Nanobody Substitutions Against the SpoU tRNA Methylase: A Worked Example

The target is tRNA G18 (ribose-2'-O)-methylase SpoU from Pseudoteredinibacter; residues in both chains are numbered sequentially.
Target sequence: MTSSDRQLEHHEHRAESTLGPGLSFLLHNIESPSNVGALFRCADALGCEHIYLSGSTAAPPNRKLRKASRSAELYVSYSKHNHFEDLLDTLKENRVLTLALELSVNSIALENFVLDKKYQSICLVPGSENHGLDEKLLNACEQAVYIPMRGHNSSMNIATACAIAAYRLQQG
Starting nanobody: QVQLVESGGGLVQAGGSLRLSCAASGFTGIVRNMAWYRQAPGKEREWVAAIRTGGSGTKYADSVKGRFTISRDNAKNTVYLQMNSLKPEDTAVYYCYVRPPLPYWGQGTQVTVSA

Here is the predicted structure of the unmutated complex.
């Protein structure tokens, strides 16, 4: 039996990056290099513009990071920062919304989030695996969203949570 | 640190051609959004053309459509602007621009088109 259809290559399915807002990540004090690598892989797949690595977050080169990213770190732009405060000020000045991914008093459900037209892109800021989002960083972010959980264990892997949020935000 | 270096400007007669290039260095991956802007004396900086990674994502200002072509070399993070059928009103300083997601600007290269 000869198939008349064929599987499409990834470059044939590439989404038009101009259809939604630009997206970047700020990874502050992320504990696992494997989670960082997974986020690089997600960023490459979704066409995210940049990854900011802050504090103790592992940066390339790193063996566990590279294994998890499957070398996506070669294609995704990134930068290292000792302090997040100046970065956040620069992002705000350039109409980049800093959007925390964290359950907090002022956070809203991700599905209810609508990007104000004055922003040209979003910088998504997840919390660390075991300590959540630094309170100073959370309070410095302009808005916060959370992913509603319906299970009994409300914990979700940070890379998985970021992938869900990033995909939803680019649908805008 | 990020650096954008433009080259290829100069003096050319109306109807002529020039090719601008801008090499972006200091990035750890492929720069996804690259563009050209220009600023004529006494005028505000205006967008000319833009190009995105991995696709047919080119766009042009109406004033240059059909005359200018933007292209890129991903391996070198370099963007080009081929300018054909140049007119005196194309006279300006041309600036390279990239954005992930912070804006970076080149120092500019002068293009002068004489009648």
């Amino acid at each position: 039996m000869t198939s008349s259809d064929r599987q499409l290559e990834h470059h044939e399915h590439r989404a038009e990056s101009t259809l939604g807002p630009g997206l970047s990540f700020l990874l502050h004090n992320i504990e696992s290099p494997s989670n960082v690598g997974a986020l690089f892989r997600c960023a490459d797949a979704l066409g995210c513009e940049h990854i900011y690595l802050s504090g103790s977050t592992a940066a390339p080169p790193n063996r566990k990071l590279r294994k998890a990213s499957r070398s996506a770190e070669l294609y995704v732009s990134y930068s290292k920062h000792n302090h997040f405060e100046d970065l956040l000020d620069t992002l705000k000045e350039n109409r980049v919304l800093t959007l925390a991914l964290e359950l907090s008093v002022n956070s809203i459900a991700l599905e209810n989030f609508v990007l104000d037209k004055k922003y040209q892109s979003i910088c998504l800021v997840p919390g660390s695996e075991n300590h959540g989002l630094d309170e100073k960083l959370l309070n410095a972010c302009e808005q916060a969203v959370y992913i509603p959980m319906r299970g009994h264990n409300s914990s979700m892997n940070i890379a998985t949570a970021c992938a869900i949020a990033a995909y939803r935000l680019q649908q805008g | 640190q990020v650096q954008l270096v433009e080259s290829g400007g100069g003096l050319v007669q109306a109807g002529g051609s020039l090719r601008l290039s801008c090499a972006a260095s200091g990035f750890t991956g492929i720069v996804r959004n690259m563009a050209w802007y220009r600023q004529a004396p006494g005028k505000e900086r205006e967008w000319v053309a833009a190009i995105r990674t991995g696709g047919s994502g080119t766009k042009y200002a109406d004033s240059v459509k059909g005359r200018f072509t933007i292209s890129r070399d991903n391996a070198k993070n370099t963007v080009y602007l081929q300018m054909n059928s140049l007119k005196p009103e194309d006279t300006a300083v041309y600036y390279c621009y990239v954005r992930p997601p912070l804006p970076y600007w080149g120092q500019g290269t002068q293009v002068t088109v004489s009648a």
All structures and binding changes described here are computed by a model; none has been measured.

1. Does the Thr28→Glu/Ile30→Leu mutant, changed at two CDR1 positions, bind the target more tightly than the current lead, here the starting nanobody?
Result: No, less tightly, the model predicts. The starting nanobody stays the lead. Thr28 becomes a negatively charged residue, while Ile30 becomes another hydrophobic one of similar size. Neither the old residues nor the new ones have a reliably predicted position on the target, so contacts cannot explain the drop.

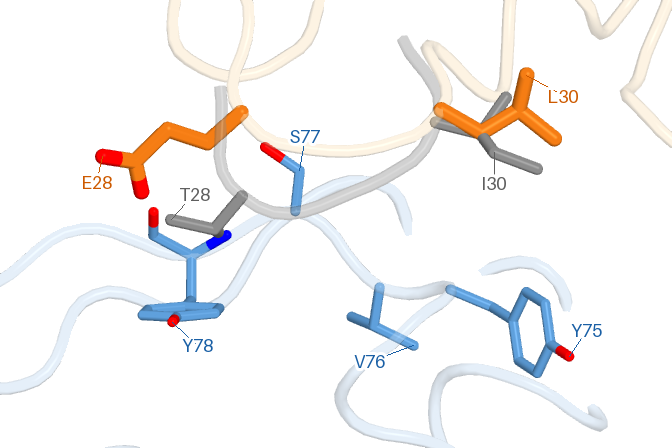
Close-up of Thr28→Glu/Ile30→Leu, with old side chains gray, new ones orange and target residues Tyr75, Val76, Ser77 and Tyr78 blue. Dashes in these pictures mark polar contacts in a single prediction; the discussion ignores those that don't recur across predictions.

2. Relative to the current lead, is the Lys59→Arg/Leu102→Val mutant, changed in CDR2 and CDR3, a tighter or a looser binder of the target?
Result: Looser, by prediction, and the lead is unchanged. Lys59→Arg keeps a positive charge; Leu102→Val shortens a hydrophobic side chain. Again the model settles on no dependable placement before or after, so the contacts give no reason, and the two substitutions cannot be told apart.

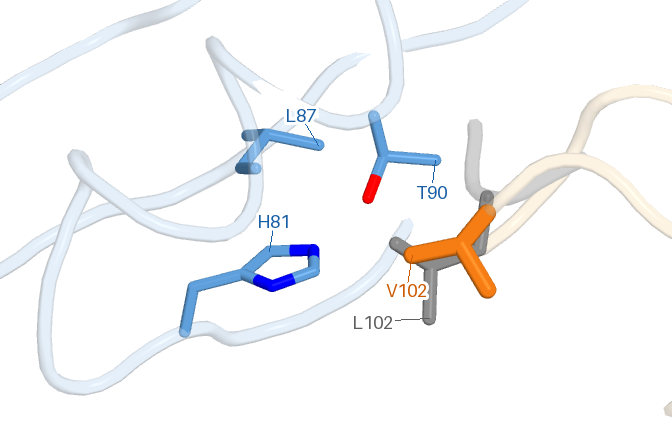
Close-up of Leu102→Val, the old binder laid onto the new pose, with target residues His81, Leu87 and Thr90.

3. Does Pro101→Gly, a single substitution in CDR3, raise, lower or preserve binding to the target?
Result: Raises it, by a large predicted margin, and this mutant becomes the current lead. Pro101 had no reliable position against the target. Gly101 has one, lightly touching the target's Glu49, His50, Tyr52, Val96 and Ser121. Glycine is smaller and more flexible than proline, which may let the loop settle here. As the only change, it earns the credit.

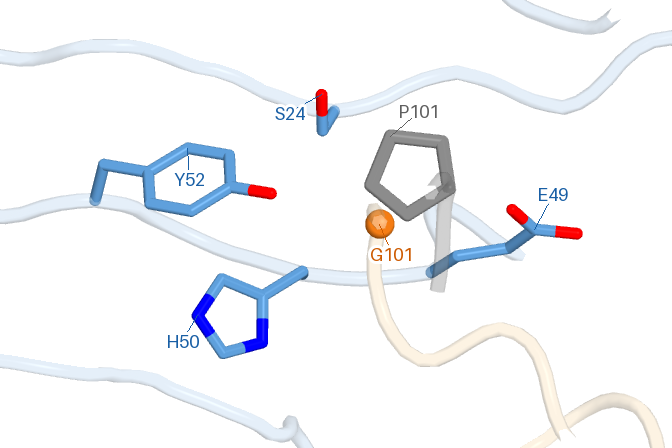
Close-up of Pro101→Gly, the old binder laid onto the new pose, with target residues Ser24, Glu49, His50 and Tyr52.

4. Does Tyr97→Arg/Gly101→Gln, a pair in CDR3, improve complementarity at the interface with the target?
Result: No, predicted binding worsens greatly, and the lead stands. In the lead, Tyr97 packs against the target's Leu19, and Gly101 makes light contact with Glu49, His50, Tyr52, Val96 and Ser121. With Arg97 and Gln101, the model no longer places the binder with confidence. Losing an aromatic ring beside a leucine and adding bulk at 101 may both matter, but the pair does not separate them.

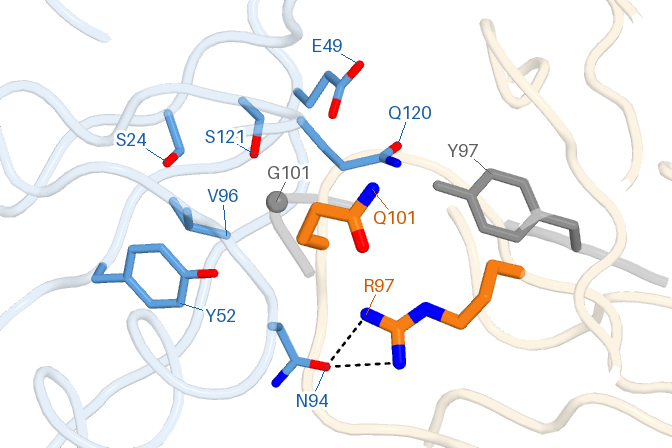
Close-up of Tyr97→Arg/Gly101→Gln, with target residues Ser24, Glu49, Tyr52, Asn94, Val96, Gln120 and Ser121.

5. Does the Leu102→Trp mutant, changed only in CDR3, bind the target more tightly than the current lead does?
Result: No, less tightly, according to the model; the lead is kept. Leu102 packs on the target's Thr90, Leu91 and Asn94. Trp102 keeps all three and adds Tyr52, yet the whole binder shifts. Pro100 loses its backbone hydrogen bond to His50, and Pro103 loses its packing on Asn94, while Thr28 gains a backbone-to-backbone bond with Tyr78. Tryptophan's bulk probably costs more around it than it gains.

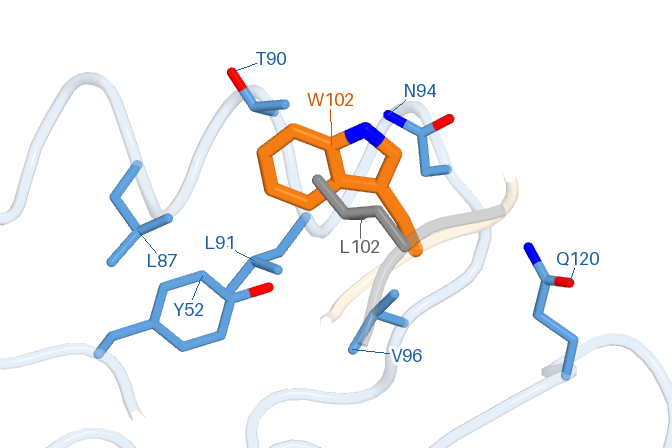
Close-up of Leu102→Trp, with target residues Tyr52, Leu87, Thr90, Leu91, Asn94, Val96 and Gln120.

6. Relative to the current lead, is the Ile30→Ser/Arg32→Val mutant, changed twice in CDR1, a tighter or a looser binder of the target?
Result: Looser, the model expects, so the lead remains. Ile30 packs on the target's Tyr75; Ser30 keeps only a backbone-to-backbone hydrogen bond there. Arg32 forms a salt bridge with Asp44 and reaches the backbone of Gly47 and Cys48, whereas Val32 merely packs on Gly47 and Glu49. The pose also shifts, and Tyr37, Trp47 and Tyr97 lose their packing on Ala15, Thr18 and Leu19. Loss of hydrophobic surface at 30 and of charge at 32 could each contribute.

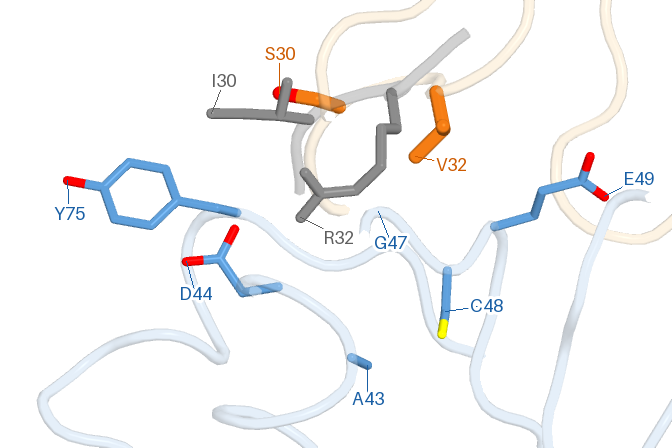
Close-up of Ile30→Ser/Arg32→Val, with target residues Ala43, Asp44, Gly47, Cys48, Glu49 and Tyr75.

7. Does Gly29→Asp/Arg52→Gln, one substitution in CDR1 and one in CDR2, raise, lower or preserve binding to the target?
Result: Lowers it, with a large predicted loss; the lead is unchanged. Gly29 lies lightly against the target's Leu74, Tyr75, Val76 and Ser77, and the Arg52 side chain hydrogen-bonds to the backbone of Leu19. The mutant has no trustworthy placement. Asp29 adds size and charge where there was only glycine, and Gln52 is shorter and uncharged; either may be to blame.

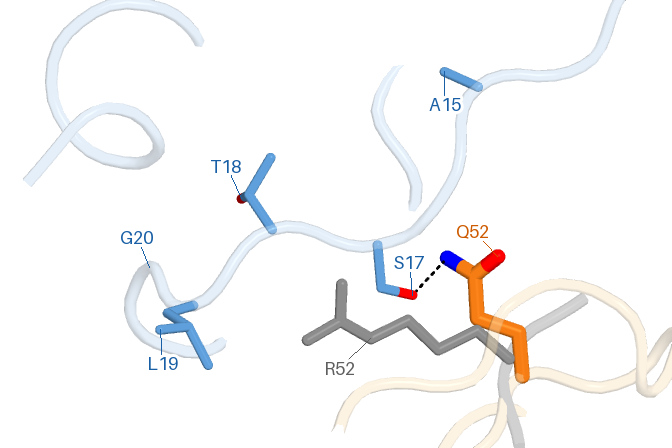
Close-up of Arg52→Gln, with target residues Ala15, Ser17, Thr18, Leu19 and Gly20.

8. Does Asn33→Glu/Leu102→Thr, spanning CDR1 and CDR3, improve complementarity at the interface with the target?
Result: No, predicted binding worsens, and the lead carries on. Asn33 hydrogen-bonds to the target's Glu49; Glu33 instead brings a second negative charge near it, which likely repels. Leu102's packing on Thr90, Leu91 and Asn94 gives way to light touches by Thr102 on Tyr52, Leu91, Asn94 and Val96. Tyr37, Trp47 and Tyr97 also lose packing, though Arg52 gains some on Leu19. The shares of the two substitutions remain unknown.

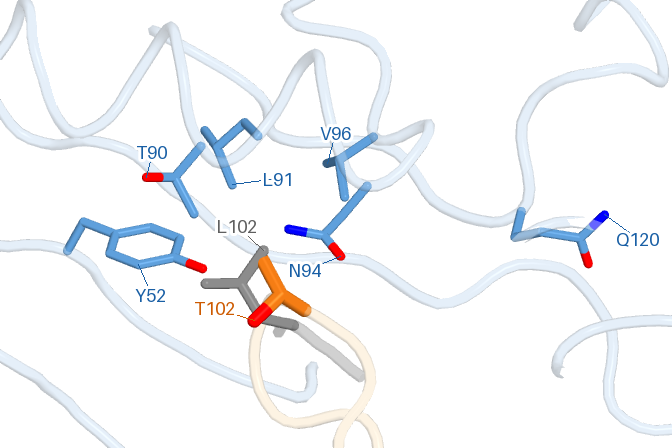
Close-up of Leu102→Thr, with target residues Tyr52, Thr90, Leu91, Asn94, Val96 and Gln120.

9. Does the Arg32→Thr/Gly101→Ile mutant, changed in CDR1 and CDR3, bind the target more tightly than the current lead does?
Result: No, far less tightly, by prediction; the lead holds. Arg32 brings its salt bridge with the target's Asp44 and its bonds to the backbone of Gly47 and Cys48, while Gly101 rests lightly on the strand residues around Tyr52. The mutant's position on the target is not predicted reliably. Thr32 has no charge to pair with Asp44, and Ile101 is much bulkier than glycine, so both are plausible causes.

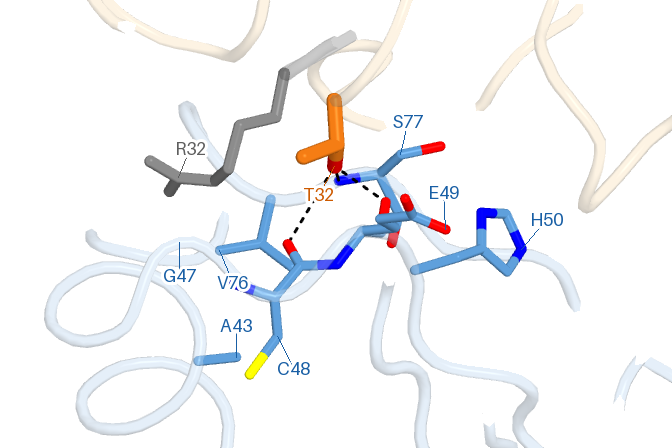
Close-up of Arg32→Thr, with target residues Ala43, Gly47, Cys48, Glu49, His50, Val76 and Ser77.

10. Relative to the current lead, is the Thr28→Ser/Pro103→Ala mutant, changed in CDR1 and CDR3, a tighter or a looser binder of the target?
Result: Neither; predicted affinity is about the same, and the lead is retained. Thr28 packs on the target's Tyr78 and hydrogen-bonds to its backbone. Ser28, also small and polar, still packs there and forms a backbone-to-backbone bond. Pro103 packs on Asn94 and Gln120, whereas Ala103 has no lasting contact. That lost packing seems to cost little in this pair, although a hidden gain at 28 cannot be excluded.

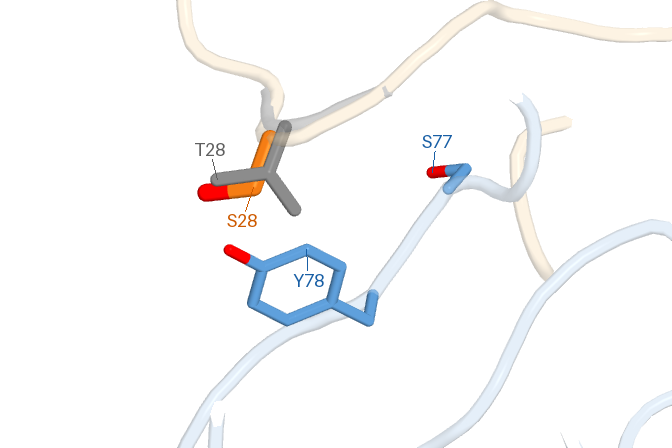
Close-up of Thr28→Ser, with target residues Ser77 and Tyr78.

11. Does Thr28→Tyr/Arg99→Glu, in CDR1 and CDR3, raise, lower or preserve binding to the target?
Result: Lowers it, the model predicts, leaving the lead in place. Tyr28 still packs on the target's Tyr78. Arg99 forms a salt bridge with Glu49 and hydrogen-bonds to the backbone of Gly20; Glu99 sets like charge against Glu49, a likely source of repulsion. The pose shifts, and new bonds from the Gly101 backbone to Glu49 and Tyr52 do not make up for it.

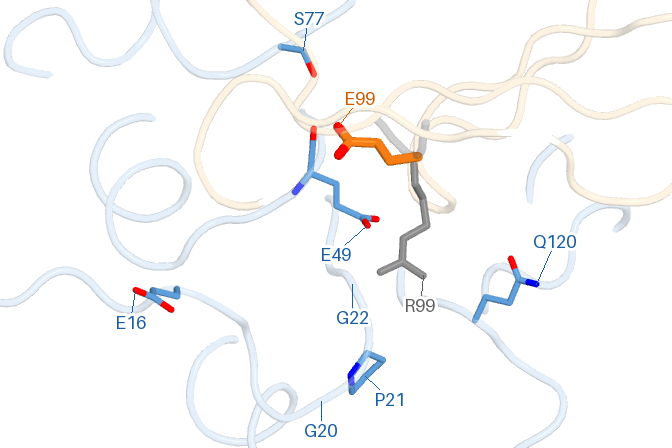
Close-up of Arg99→Glu, with target residues Glu16, Gly20, Pro21, Gly22, Glu49, Ser77 and Gln120.

12. Does Gly29→Ser/Arg99→Leu, again in CDR1 and CDR3, improve complementarity at the interface with the target?
Result: No, binding is predicted to worsen greatly, and the lead stays. Gly29's light contacts with the target's Leu74 to Ser77 and Arg99's salt bridge with Glu49 both belong to a pose the model can no longer find. Leu99 cannot pair with a negative charge, a probable part of the loss, but Ser29 may share in it.

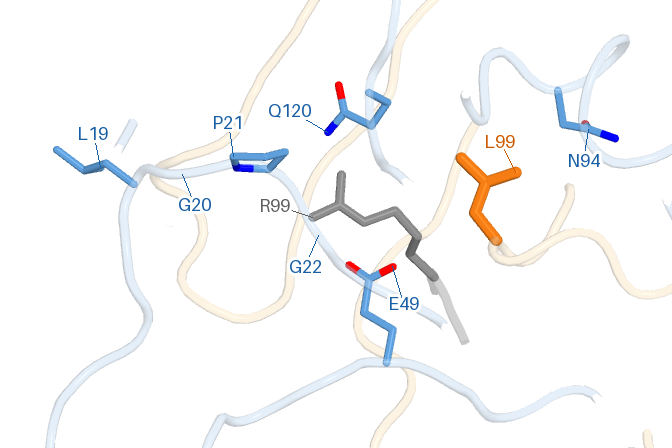
Close-up of Arg99→Leu, with target residues Leu19, Gly20, Pro21, Gly22, Glu49, Asn94 and Gln120.

13. Does the Gly55→Glu/Pro100→Gln mutant, changed in CDR2 and CDR3, bind the target more tightly than the current lead does?
Result: Yes, more tightly, by prediction, and it becomes the current lead. Residue 55 has no lasting target contact before or after. Pro100 offers only a backbone hydrogen bond to the target's His50; the Gln100 side chain bonds to the backbone of Glu49 and packs on Glu49 and Ser77. Gly101 gains a backbone bond to Glu49, while Pro103 loses Gln120. A polar side chain at 100 probably helps, though the pair leaves a role for Glu55 open.

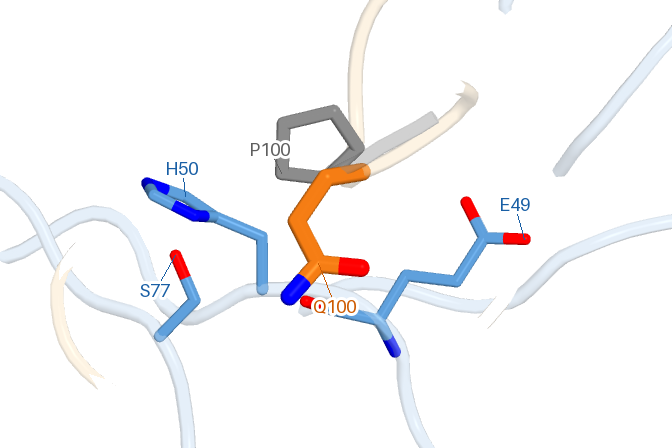
Close-up of Pro100→Gln, with target residues Glu49, His50 and Ser77.

14. Relative to the current lead, is the Thr53→Ser/Gln100→Asp mutant, changed in CDR2 and CDR3, a tighter or a looser binder of the target?
Result: Tighter, the model predicts, so this mutant takes over as the current lead. Residue 53 makes no lasting contact either way. Gln100's bond to the Glu49 backbone is replaced by hydrogen bonds from Asp100 to the target's His50 and Ser77, with packing on His50. The side chain of Tyr37 also gains a bond to the backbone of Ala15. A short acidic group may suit the polar His50 and Ser77, but Ser53 is not ruled out as a contributor.

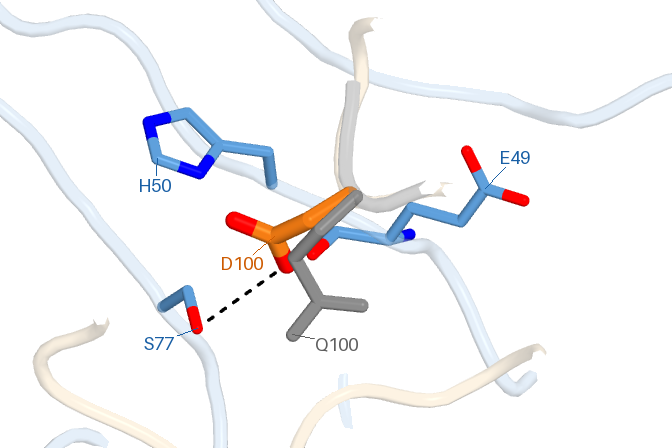
Close-up of Gln100→Asp, with target residues Glu49, His50 and Ser77.

15. Does Gly29→Ser/Pro103→Val, in CDR1 and CDR3, raise, lower or preserve binding to the target?
Result: Lowers it, with a large predicted loss; the lead is kept. Ser29 actually gains packing on the target's Tyr75 and a hydrogen bond to the backbone of Ser77. Yet Ile30 loses both its packing on Tyr75 and its backbone bond there, Tyr37 loses its bond to Ala15, and Val103 keeps Gln120 but not Asn94. Extra size at 29 may disturb its neighbor, though these contacts do not fully explain so large a drop.

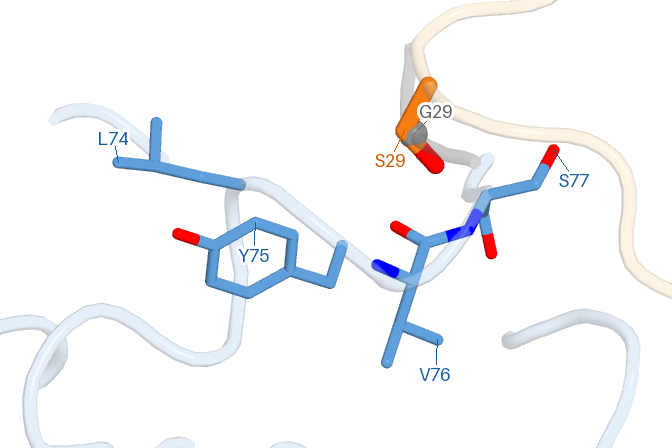
Close-up of Gly29→Ser, with target residues Leu74, Tyr75, Val76 and Ser77.

16. Does Asp100→Tyr/Gly101→Tyr, two adjacent substitutions in CDR3, improve complementarity at the interface with the target?
Result: No, predicted binding worsens greatly, and the lead is unchanged. Asp100 hydrogen-bonds to the target's His50 and Ser77, and the Gly101 backbone bonds to Glu49. With two tyrosines, no reliable pose remains. Two bulky rings probably do not fit where a small acid and a glycine did, but which one does the harm is unresolved.

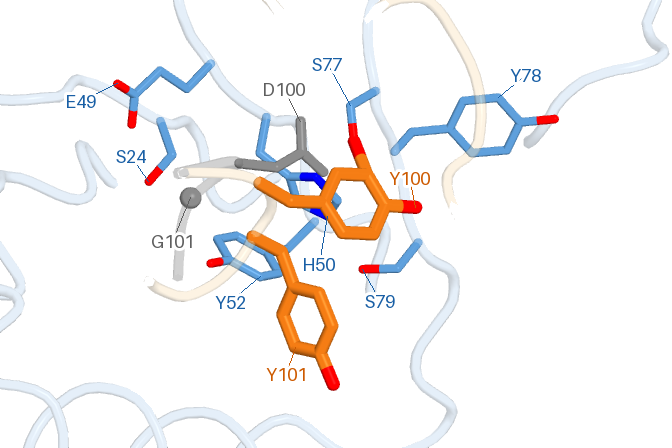
Close-up of Asp100→Tyr/Gly101→Tyr, with target residues Ser24, Glu49, His50, Tyr52, Ser77, Tyr78 and Ser79.

The best design overall is the mutant from trial 14, which carries Thr53→Ser, Gly55→Glu, Pro100→Asp and Pro101→Gly relative to the start. It is predicted to bind far better than the starting nanobody.
Final sequence: QVQLVESGGGLVQAGGSLRLSCAASGFTGIVRNMAWYRQAPGKEREWVAAIRSGESGTKYADSVKGRFTISRDNAKNTVYLQMNSLKPEDTAVYYCYVRDGLPYWGQGTQVTVSA

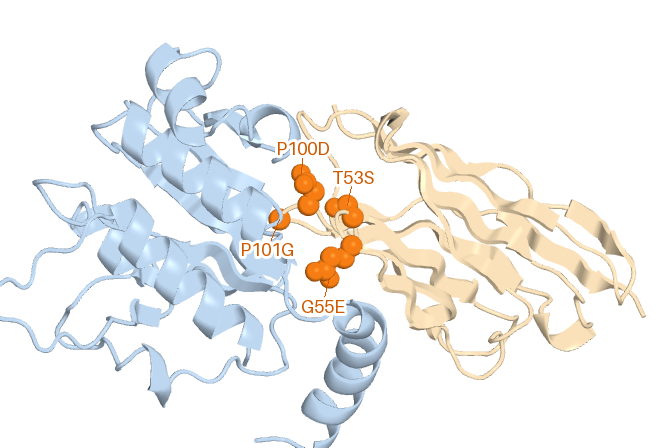
The whole final complex, target pale blue and binder pale orange, with the side chains that differ from the start as orange spheres.

What this target wants from a binder

The predictions favor a CDR3 that is small and flexible at 101, where glycine replacing proline gives the clearest gain; Gln, Ile and Tyr all accompany large losses there, always with a partner. At 100, a small polar or acidic side chain facing the target's His50 and Ser77 looks best, and tyrosine looks risky. Position 102 favors leucine against Thr90, Leu91 and Asn94: tryptophan alone is worse, and valine and threonine fare worse in pairs.

Near the target's Glu49, the model favors positive Arg99 and neutral Asn33; added negative charge at either position comes with weaker predicted binding. In CDR1, Gly29, hydrophobic Ile30 and Arg32 are best left alone, while 28 seems to accept serine in place of threonine. Arg52 and Tyr97 appear worth keeping for their contacts with Leu19, and Pro103 may tolerate alanine. Most of these lessons come from paired substitutions, so they are leads to test one at a time.